Designing a binder for ribosome-binding factor A, one change at a time

The target is bacterial ribosome-binding factor A, a protein that helps the small ribosomal subunit mature. The site poses a mixed chemical problem. Its center is greasy, with F33, I55, I102 and F106. P28 and the loop residues T26 and T27 lie toward one end, beside the acidic D23, while Y98 and P96 lie toward the other, near the basic K101 and K105. A binder must cover the grease without leaving polar groups unsatisfied.

Target sequence: MKISERSQKLAHVIQSQLPALVDKFTTPNQVGFLTVSAVEVSGDLGVADIFVNTIGGPKDYIKYLAKIAPKLQHEIAKIVQTRRVCRFRFVENQAPAYVRKIQDKFED

The binder is a 67-residue miniprotein that meets this site with two helices and a short C-terminal loop.

Starting binder sequence: NEEEDEEDEEERLRREMLRKLRRKINEAYNIIREASRNGSEEGRRKRRIYTRHFKFYKKIYKIVLSL

Modelled complex:
Amino acid sequence: MKISERSQKLAHVIQSQLPALVDKFTTPNQVGFLTVSAVEVSGDLGVADIFVNTIGGPKDYIKYLAKIAPKLQHEIAKIVQTRRVCRFRFVENQAPAYVRKIQDKFED
Amino acid sequence: NEEEDEEDEEERLRREMLRKLRRKINEAYNIIREASRNGSEEGRRKRRIYTRHFKFYKKIYKIVLSL
Repeated sequence: MKISERSQKLAHVIQSQLPALVDKFTTPNQVGFLTVSAVEVSGDLGVADIFVNTIGGPKDYIKYLAKIAPKLQHEIAKIVQTRRVCRFRFVENQAPAYVRKIQDKFED
Repeated sequence: NEEEDEEDEEERLRREMLRKLRRKINEAYNIIREASRNGSEEGRRKRRIYTRHFKFYKKIYKIVLSL
């Protein structure tokens, strides 16, 4: 499997599996409903930039995600059947307009 | 045109959001059911945590339906 295919596969696994793994280690008070909008894995498989937003999470949810990142990395490594995976970097980005409507209604 | 593209994207996001929320609600329900089969401390802990997730995702689900 080519390195570019490995990074794309890893990005897909992270994007599809991470929200359920976050639920395993958190309560809604800590991160809310986490949405992963994109995952970019570096070509050397050293870093994954994980672009997120939340519905109902506290403003410091990114710091909490960073705190549990080693646990999330370990779980993803088990899913892809490797000893370890890249380092996760969580980046908050603005949600699409539709998601912002939901965010606004939730805060009411 | 751009207006149609935005409405198509919003409809896609709505459908995707409902699908994701239904999946999370069903997963939480199933975990609660499995944890309820035994009286272990681990089972009770899982019930508490996933009951919180279940209620939380249902609240969001109702909001999406109202939009």

Every structure and every verdict here is computed; nobody has measured binding. Each candidate is compared with the running best, which at first is the starting binder.

1. The first candidate carries R14Y, R52L and Y57F. It behaves as a compromised binder in the prediction, so the running best stays. In helix 1, R14 lies against target Y98, and Y14 loses that contact. In helix 2, L52 still touches P28, as R52 does. F57 keeps its packing on D23 and F33 but gives up the hydrogen bond Y57 makes to D23. That unpaired acid may be part of the cost, though three changes arrive together.

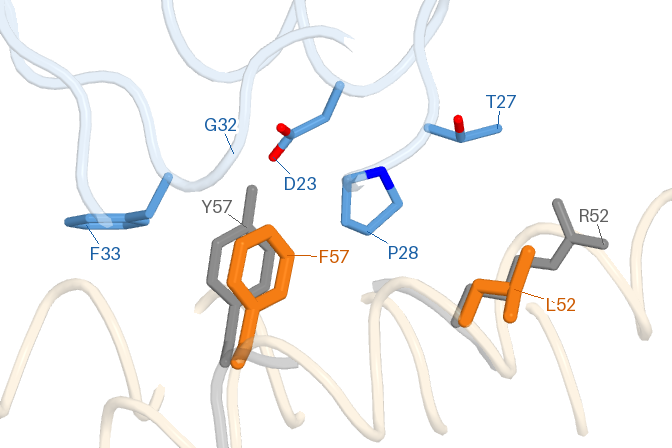
Y57F and R52L beside target residues D23, T27, P28, G32 and F33, with old side chains gray, new ones orange and the target blue. These views use one predicted model apiece and draw its polar contacts as dashes; the description keeps to bonds found in a majority of the models.

2. Next come E10Q, L21W and H53F. Together they are predicted to compromise affinity for the target severely, and nothing is carried forward. Before the change, E10 pairs with K101 and packs on Y98, L21 packs on F33, and H53 hydrogen-bonds to the backbone of D23 and T26 while covering T27 and P28. The model finds no dependable placement for the variant, so its new contacts can't be read. Phenylalanine can't replace histidine's side-chain hydrogen bonds, which may contribute.

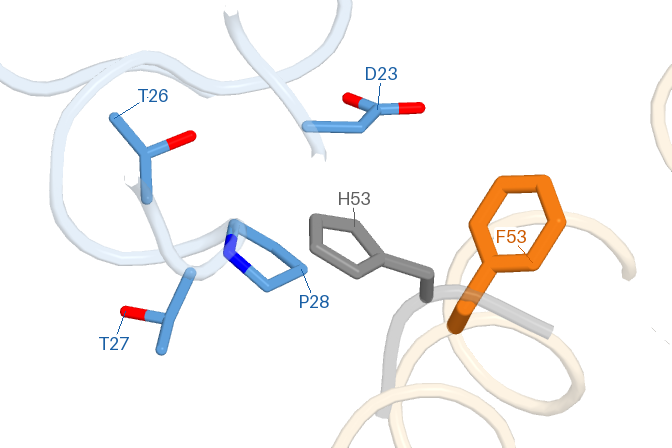
H53F near target residues D23, T26, T27 and P28, with the variant laid onto the earlier design's pose.

3. This candidate combines H53I, I60F and L67E. Seemingly, its predicted affinity is lower than that of the running best, which remains in place. I53 keeps only P28 from histidine's set of contacts. F60 still covers F33, I55 and F106 and adds I102, while E67, in the C-terminal loop, gains a salt bridge with K105. Elsewhere, M17 lets go of F33 and I102. The new contacts evidently don't make up for the losses, but the trial can't say which change matters most.

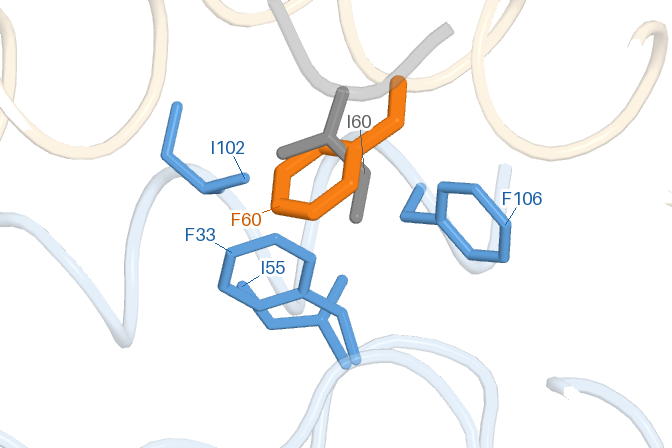
I60F among target residues F33, I55, I102 and F106.

4. V64Y stands alone here. The variant's predicted grip on the target loosens greatly, and V64 stays. This helix 2 position touches I102 with either side chain. Around it, though, E10 loses both Y98 and K101, and R14 loses Y98. Tyrosine is much larger than valine, so it probably crowds this spot and disturbs its neighbors.

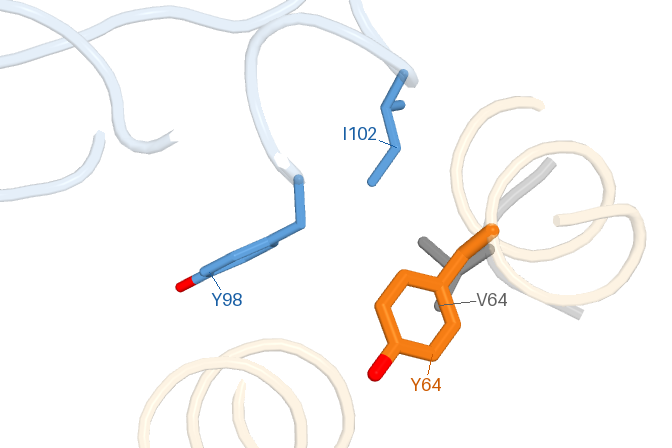
V64Y beside target residues Y98 and I102.

5. Four helix 2 changes come together: F56L, Y57E, K59E and I63F. The variant is predicted to bind the target far less tightly than the running best, which is unchanged. F56 normally covers P28, G32, F33 and F106; Y57 bonds to D23; K59 packs on F106; and I63 reaches I102, K105 and F106. No reliable pose replaces these contacts. Placing a negative E57 where tyrosine meets the acidic D23 is a likely problem, but its share can't be separated.

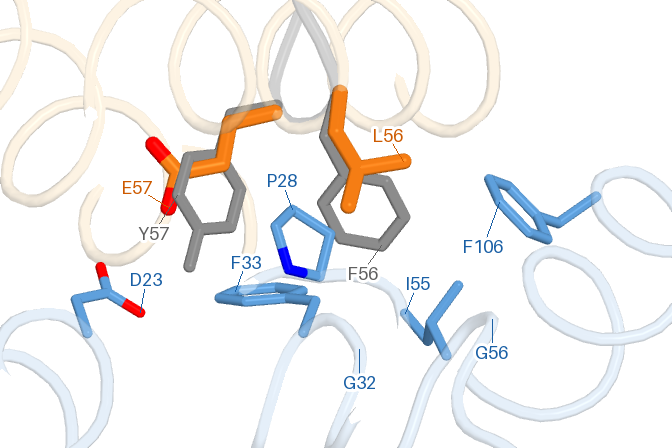
F56L and Y57E near target residues D23, P28, G32, F33, I55, G56 and F106, with the variant laid onto the earlier design's pose.

6. The changes are L21V, Y50H, F56I and K59R. As modelled, this is a badly compromised binder, and none of the four is kept. L21 and F56 both cover F33 in the running best, K59 lies on F106, and Y50 only grazes D23 and K24. The variant's own contacts are too uncertain to interpret. Smaller side chains at 21 and 56 may leave the greasy center less well covered.

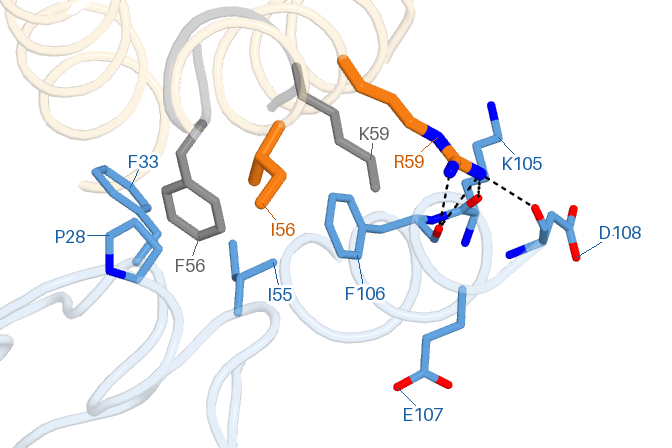
F56I and K59R near target residues P28, F33, I55, K105, F106, E107 and D108.

7. H53V tests position 53 by itself. The mutation is predicted to compromise affinity strongly, so H53 remains. Histidine hydrogen-bonds to the backbone of D23 and T26 and packs on D23, T27 and P28. Valine is smaller and has no polar side-chain group to make those bonds, a plausible reason for the loss, although the model offers no trustworthy pose to confirm it.

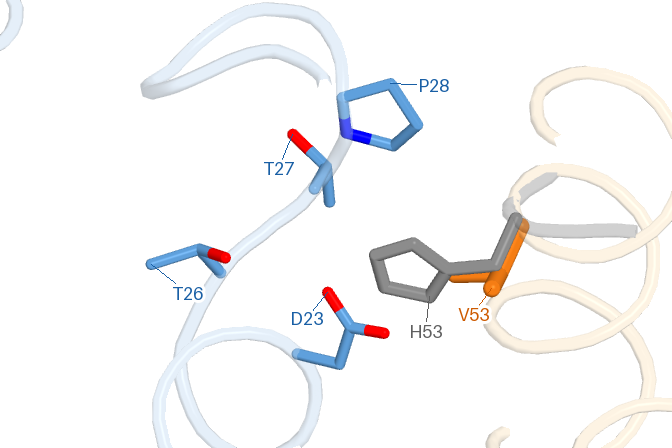
H53V near target residues D23, T26, T27 and P28, with the variant laid onto the earlier design's pose.

8. E10Q, F56Y, Y57F and I60M are tried together. Seemingly, the predicted affinity is much lower than that of the running best, which holds its place. The changes touch the K101 salt bridge at E10, the broad packing of F56, the D23 hydrogen bond of Y57, and I60's contacts with F33, I55 and F106. Without a settled pose, the contacts don't reveal which change does the harm.

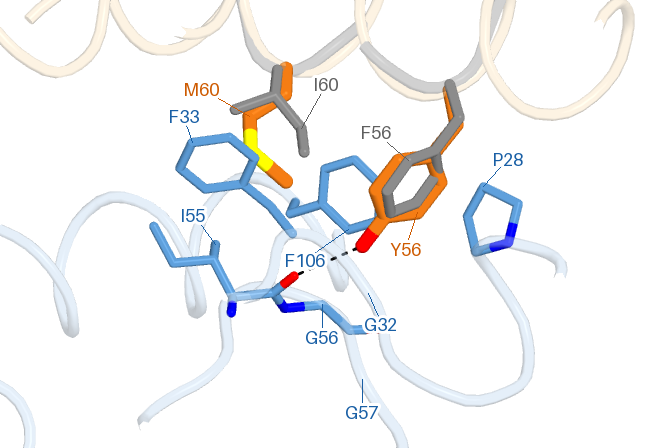
F56Y and I60M near target residues P28, G32, F33, I55, G56, G57 and F106.

9. Here the trio is E10D, I63V and V64T. The predicted grip neither tightens nor loosens to any real degree, and the running best is retained. D10 keeps both the packing on Y98 and the salt bridge with K101. V63 still covers I102, K105 and F106, and T64 still touches I102. These modest changes in size preserve the main contacts, which fits the flat result.

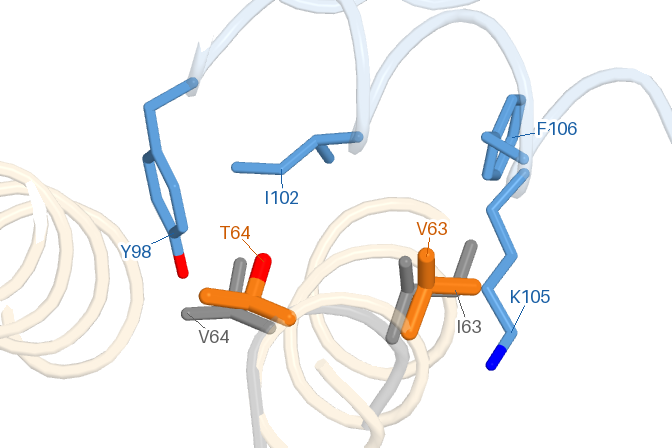
I63V and V64T near target residues Y98, I102, K105 and F106.

10. E10N is a single change in helix 1. By prediction, this variant binds the target about as tightly as the running best, so E10 stays. Asparagine has no charge, and the salt bridge with K101 disappears while packing on Y98 remains. L67 also picks up a contact with K101. The salt bridge therefore appears to add little.

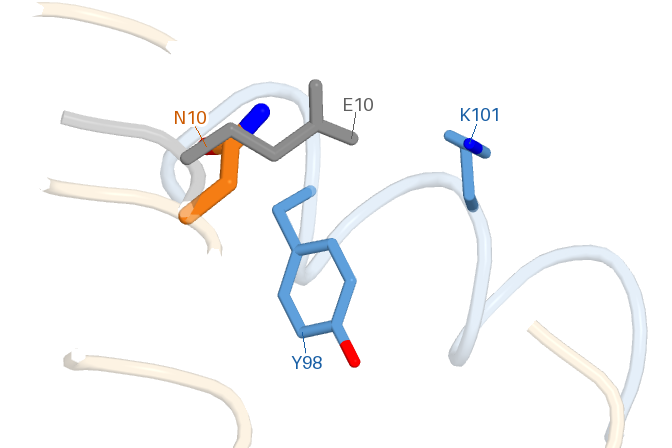
E10N beside target residues Y98 and K101.

11. H53W returns to position 53 in helix 2. It behaves as an improved binder in the prediction and becomes the new running best. W53 packs on T27 and P28, though histidine's hydrogen bonds to the D23 and T26 backbone are absent from this pose. Nearby, R23 takes over from K24 in pairing with D23. Tryptophan's large aromatic surface probably suits P28 well.

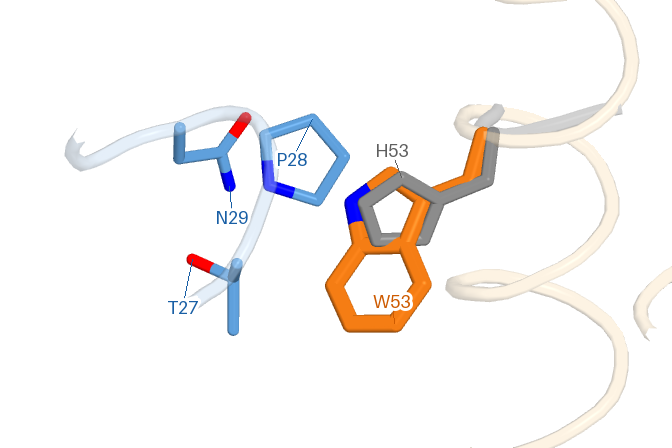
H53W beside target residues T27, P28 and N29, with the old binder laid onto the new pose.

12. With W53 in place, four changes follow: R14K, M17L, K24R and I60T. Together they are predicted to boost affinity, and all four are carried forward. K14 keeps Y98. L17 covers F33, I55 and Y98, giving up I102. R24 forms a salt bridge with D23, hydrogen-bonds to the P19 backbone and packs on P19 and A20, whereas K24 only brushes D23. T60 retains F106 but loses F33 and I55. W53 now bonds to the D23 backbone. The new R24 contacts are a likely source of the gain, but it belongs to the group.

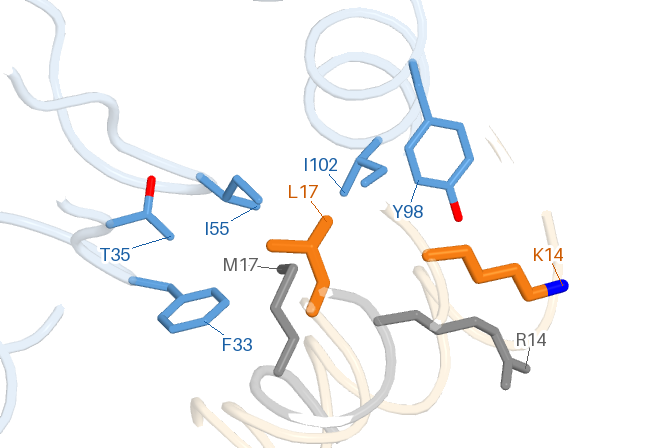
M17L and R14K near target residues F33, T35, I55, Y98 and I102.

13. K59P changes one residue within helix 2. Seemingly, the variant's predicted affinity is far lower, and K59 stays. The lysine packs on F106; the proline has no steady contact with the target. R52 also loses P28, and Y57 loses its packing on D23. Proline fits poorly inside a helix, so the damage probably spreads beyond position 59.

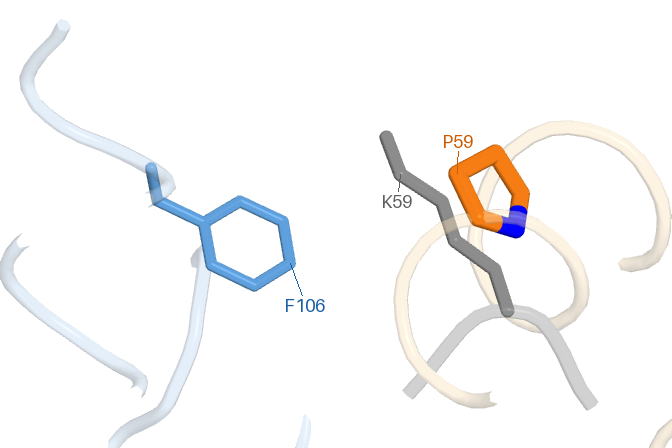
K59P beside target residue F106.

14. E10A, I49L and L67Q form the next candidate. Its predicted grip on the target tightens, and all three changes join the running best. A10 keeps Y98 without the K101 salt bridge. L49 packs on T27, where I49 barely reached D23. Q67 holds I102 and K105 but drops Y98 and K101. The new T27 contact may help, though the trial doesn't isolate it.

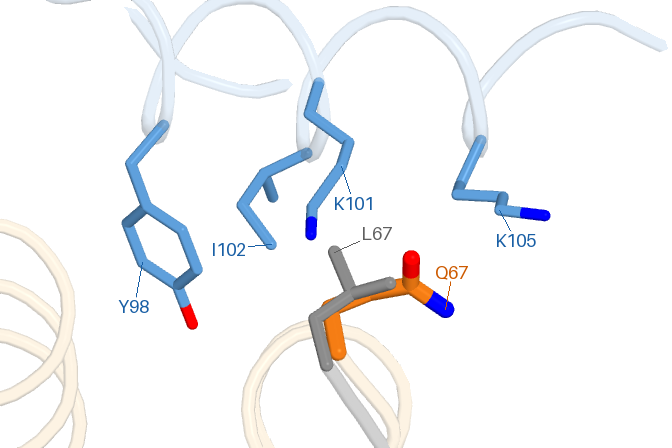
L67Q near target residues Y98, K101, I102 and K105.

15. R52E reverses a charge in helix 2. The variant is predicted to bind the target about as tightly as the running best, which keeps R52. Arginine packs on T27 and P28; glutamate keeps only P28. Neither forms a salt bridge with the target here, which may be why the reversal matters so little.

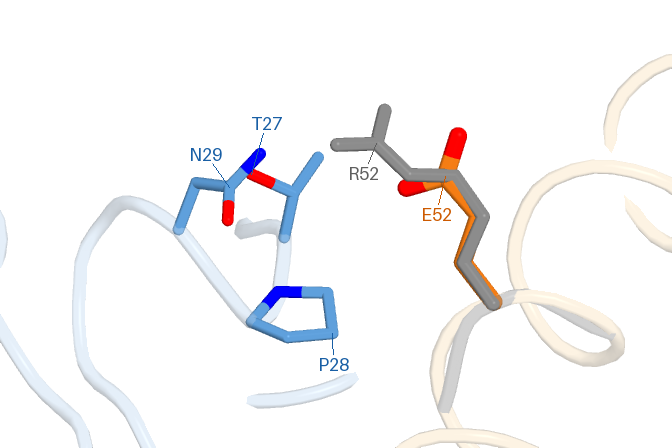
R52E beside target residues T27, P28 and N29.

16. E4D, K46T and V64I are combined. In the prediction, this binder is equivalent to the running best, so none is adopted. Positions 4 and 46 have no steady target contact before or after. I64 still packs on I102, but the backbone hydrogen bond from position 64 to Y98 is lost. Isoleucine is only slightly larger than valine, consistent with its being tolerated.

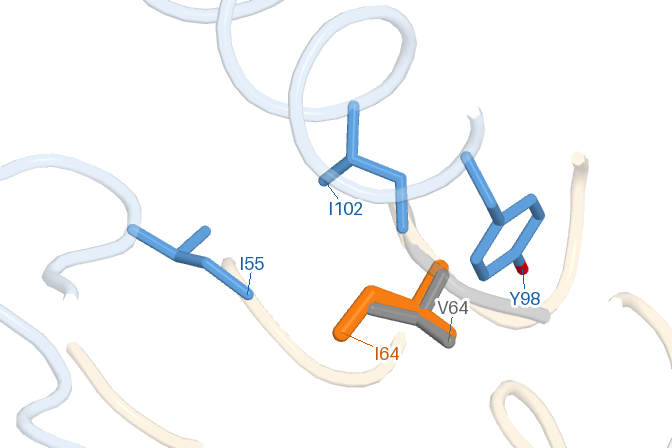
V64I near target residues I55, Y98 and I102.

17. K20I, E41G and R52E come together. They are predicted to spare affinity for the target, and the running best is unchanged. I20 packs on F33, which K20 only grazes, and E52 keeps P28. G41 stays clear of the target, as E41 did. However, R24 loses its salt bridge with D23 and its bond to the P19 backbone. The greasy gain and polar loss may offset each other.

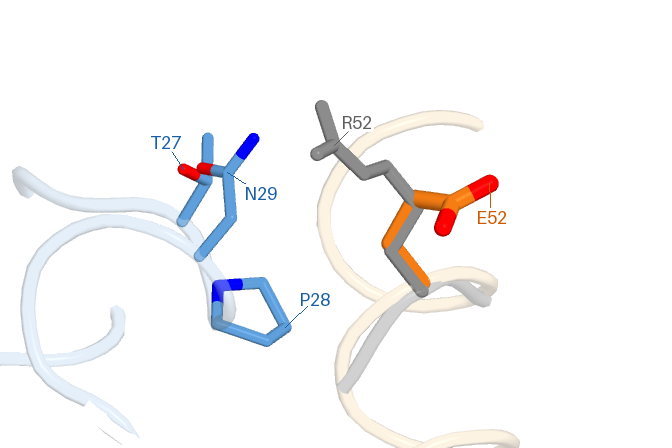
R52E beside target residues T27, P28 and N29.

The overall best is the candidate from paragraph 14. It carries E10A, R14K, M17L, K24R, I49L, H53W, I60T and L67Q, and is predicted to bind far better than the starting binder.

Best binder sequence: NEEEDEEDEAERLKRELLRKLRRRINEAYNIIREASRNGSEEGRRKRRLYTRWFKFYKKTYKIVLSQ

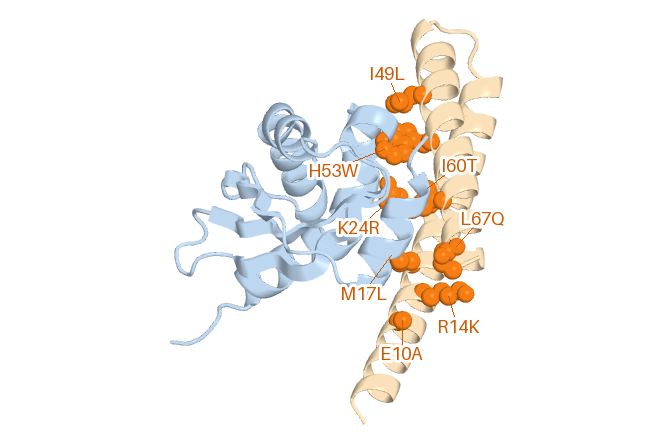
The whole complex, with the target pale blue, the binder pale orange, and the side chains that differ from the start shown as orange spheres.

What this target wants from a binder

The predictions favor a broad aromatic at position 53, where tryptophan covers T27 and P28 and, in the best design, also hydrogen-bonds to the backbone of D23 and T26. Valine alone fails there, and isoleucine and phenylalanine appear only in losing groups.

Around F33, keep L21, F56 and Y57. Every replacement tried at these positions belongs to a weaker group, so the case for each is suggestive rather than proven. L17 and T60 work within a winning group; T60 shows that this spot need not be large and greasy.

Near D23, a positive side chain makes sense, and R24 supplies one. Position 52 tolerates either charge. At the Y98 end, small or polar residues serve at position 10, since the K101 salt bridge looks dispensable, though glutamine appears only in losing groups. Position 14 does well as lysine.

Beside I102, keep position 64 modest in size: threonine and isoleucine are tolerated in groups, but tyrosine alone is costly. Valine is likewise tolerated at 63. Q67 suits the loop as part of a winning group. Finally, avoid proline at 59, where K59 is the safest choice among those tried.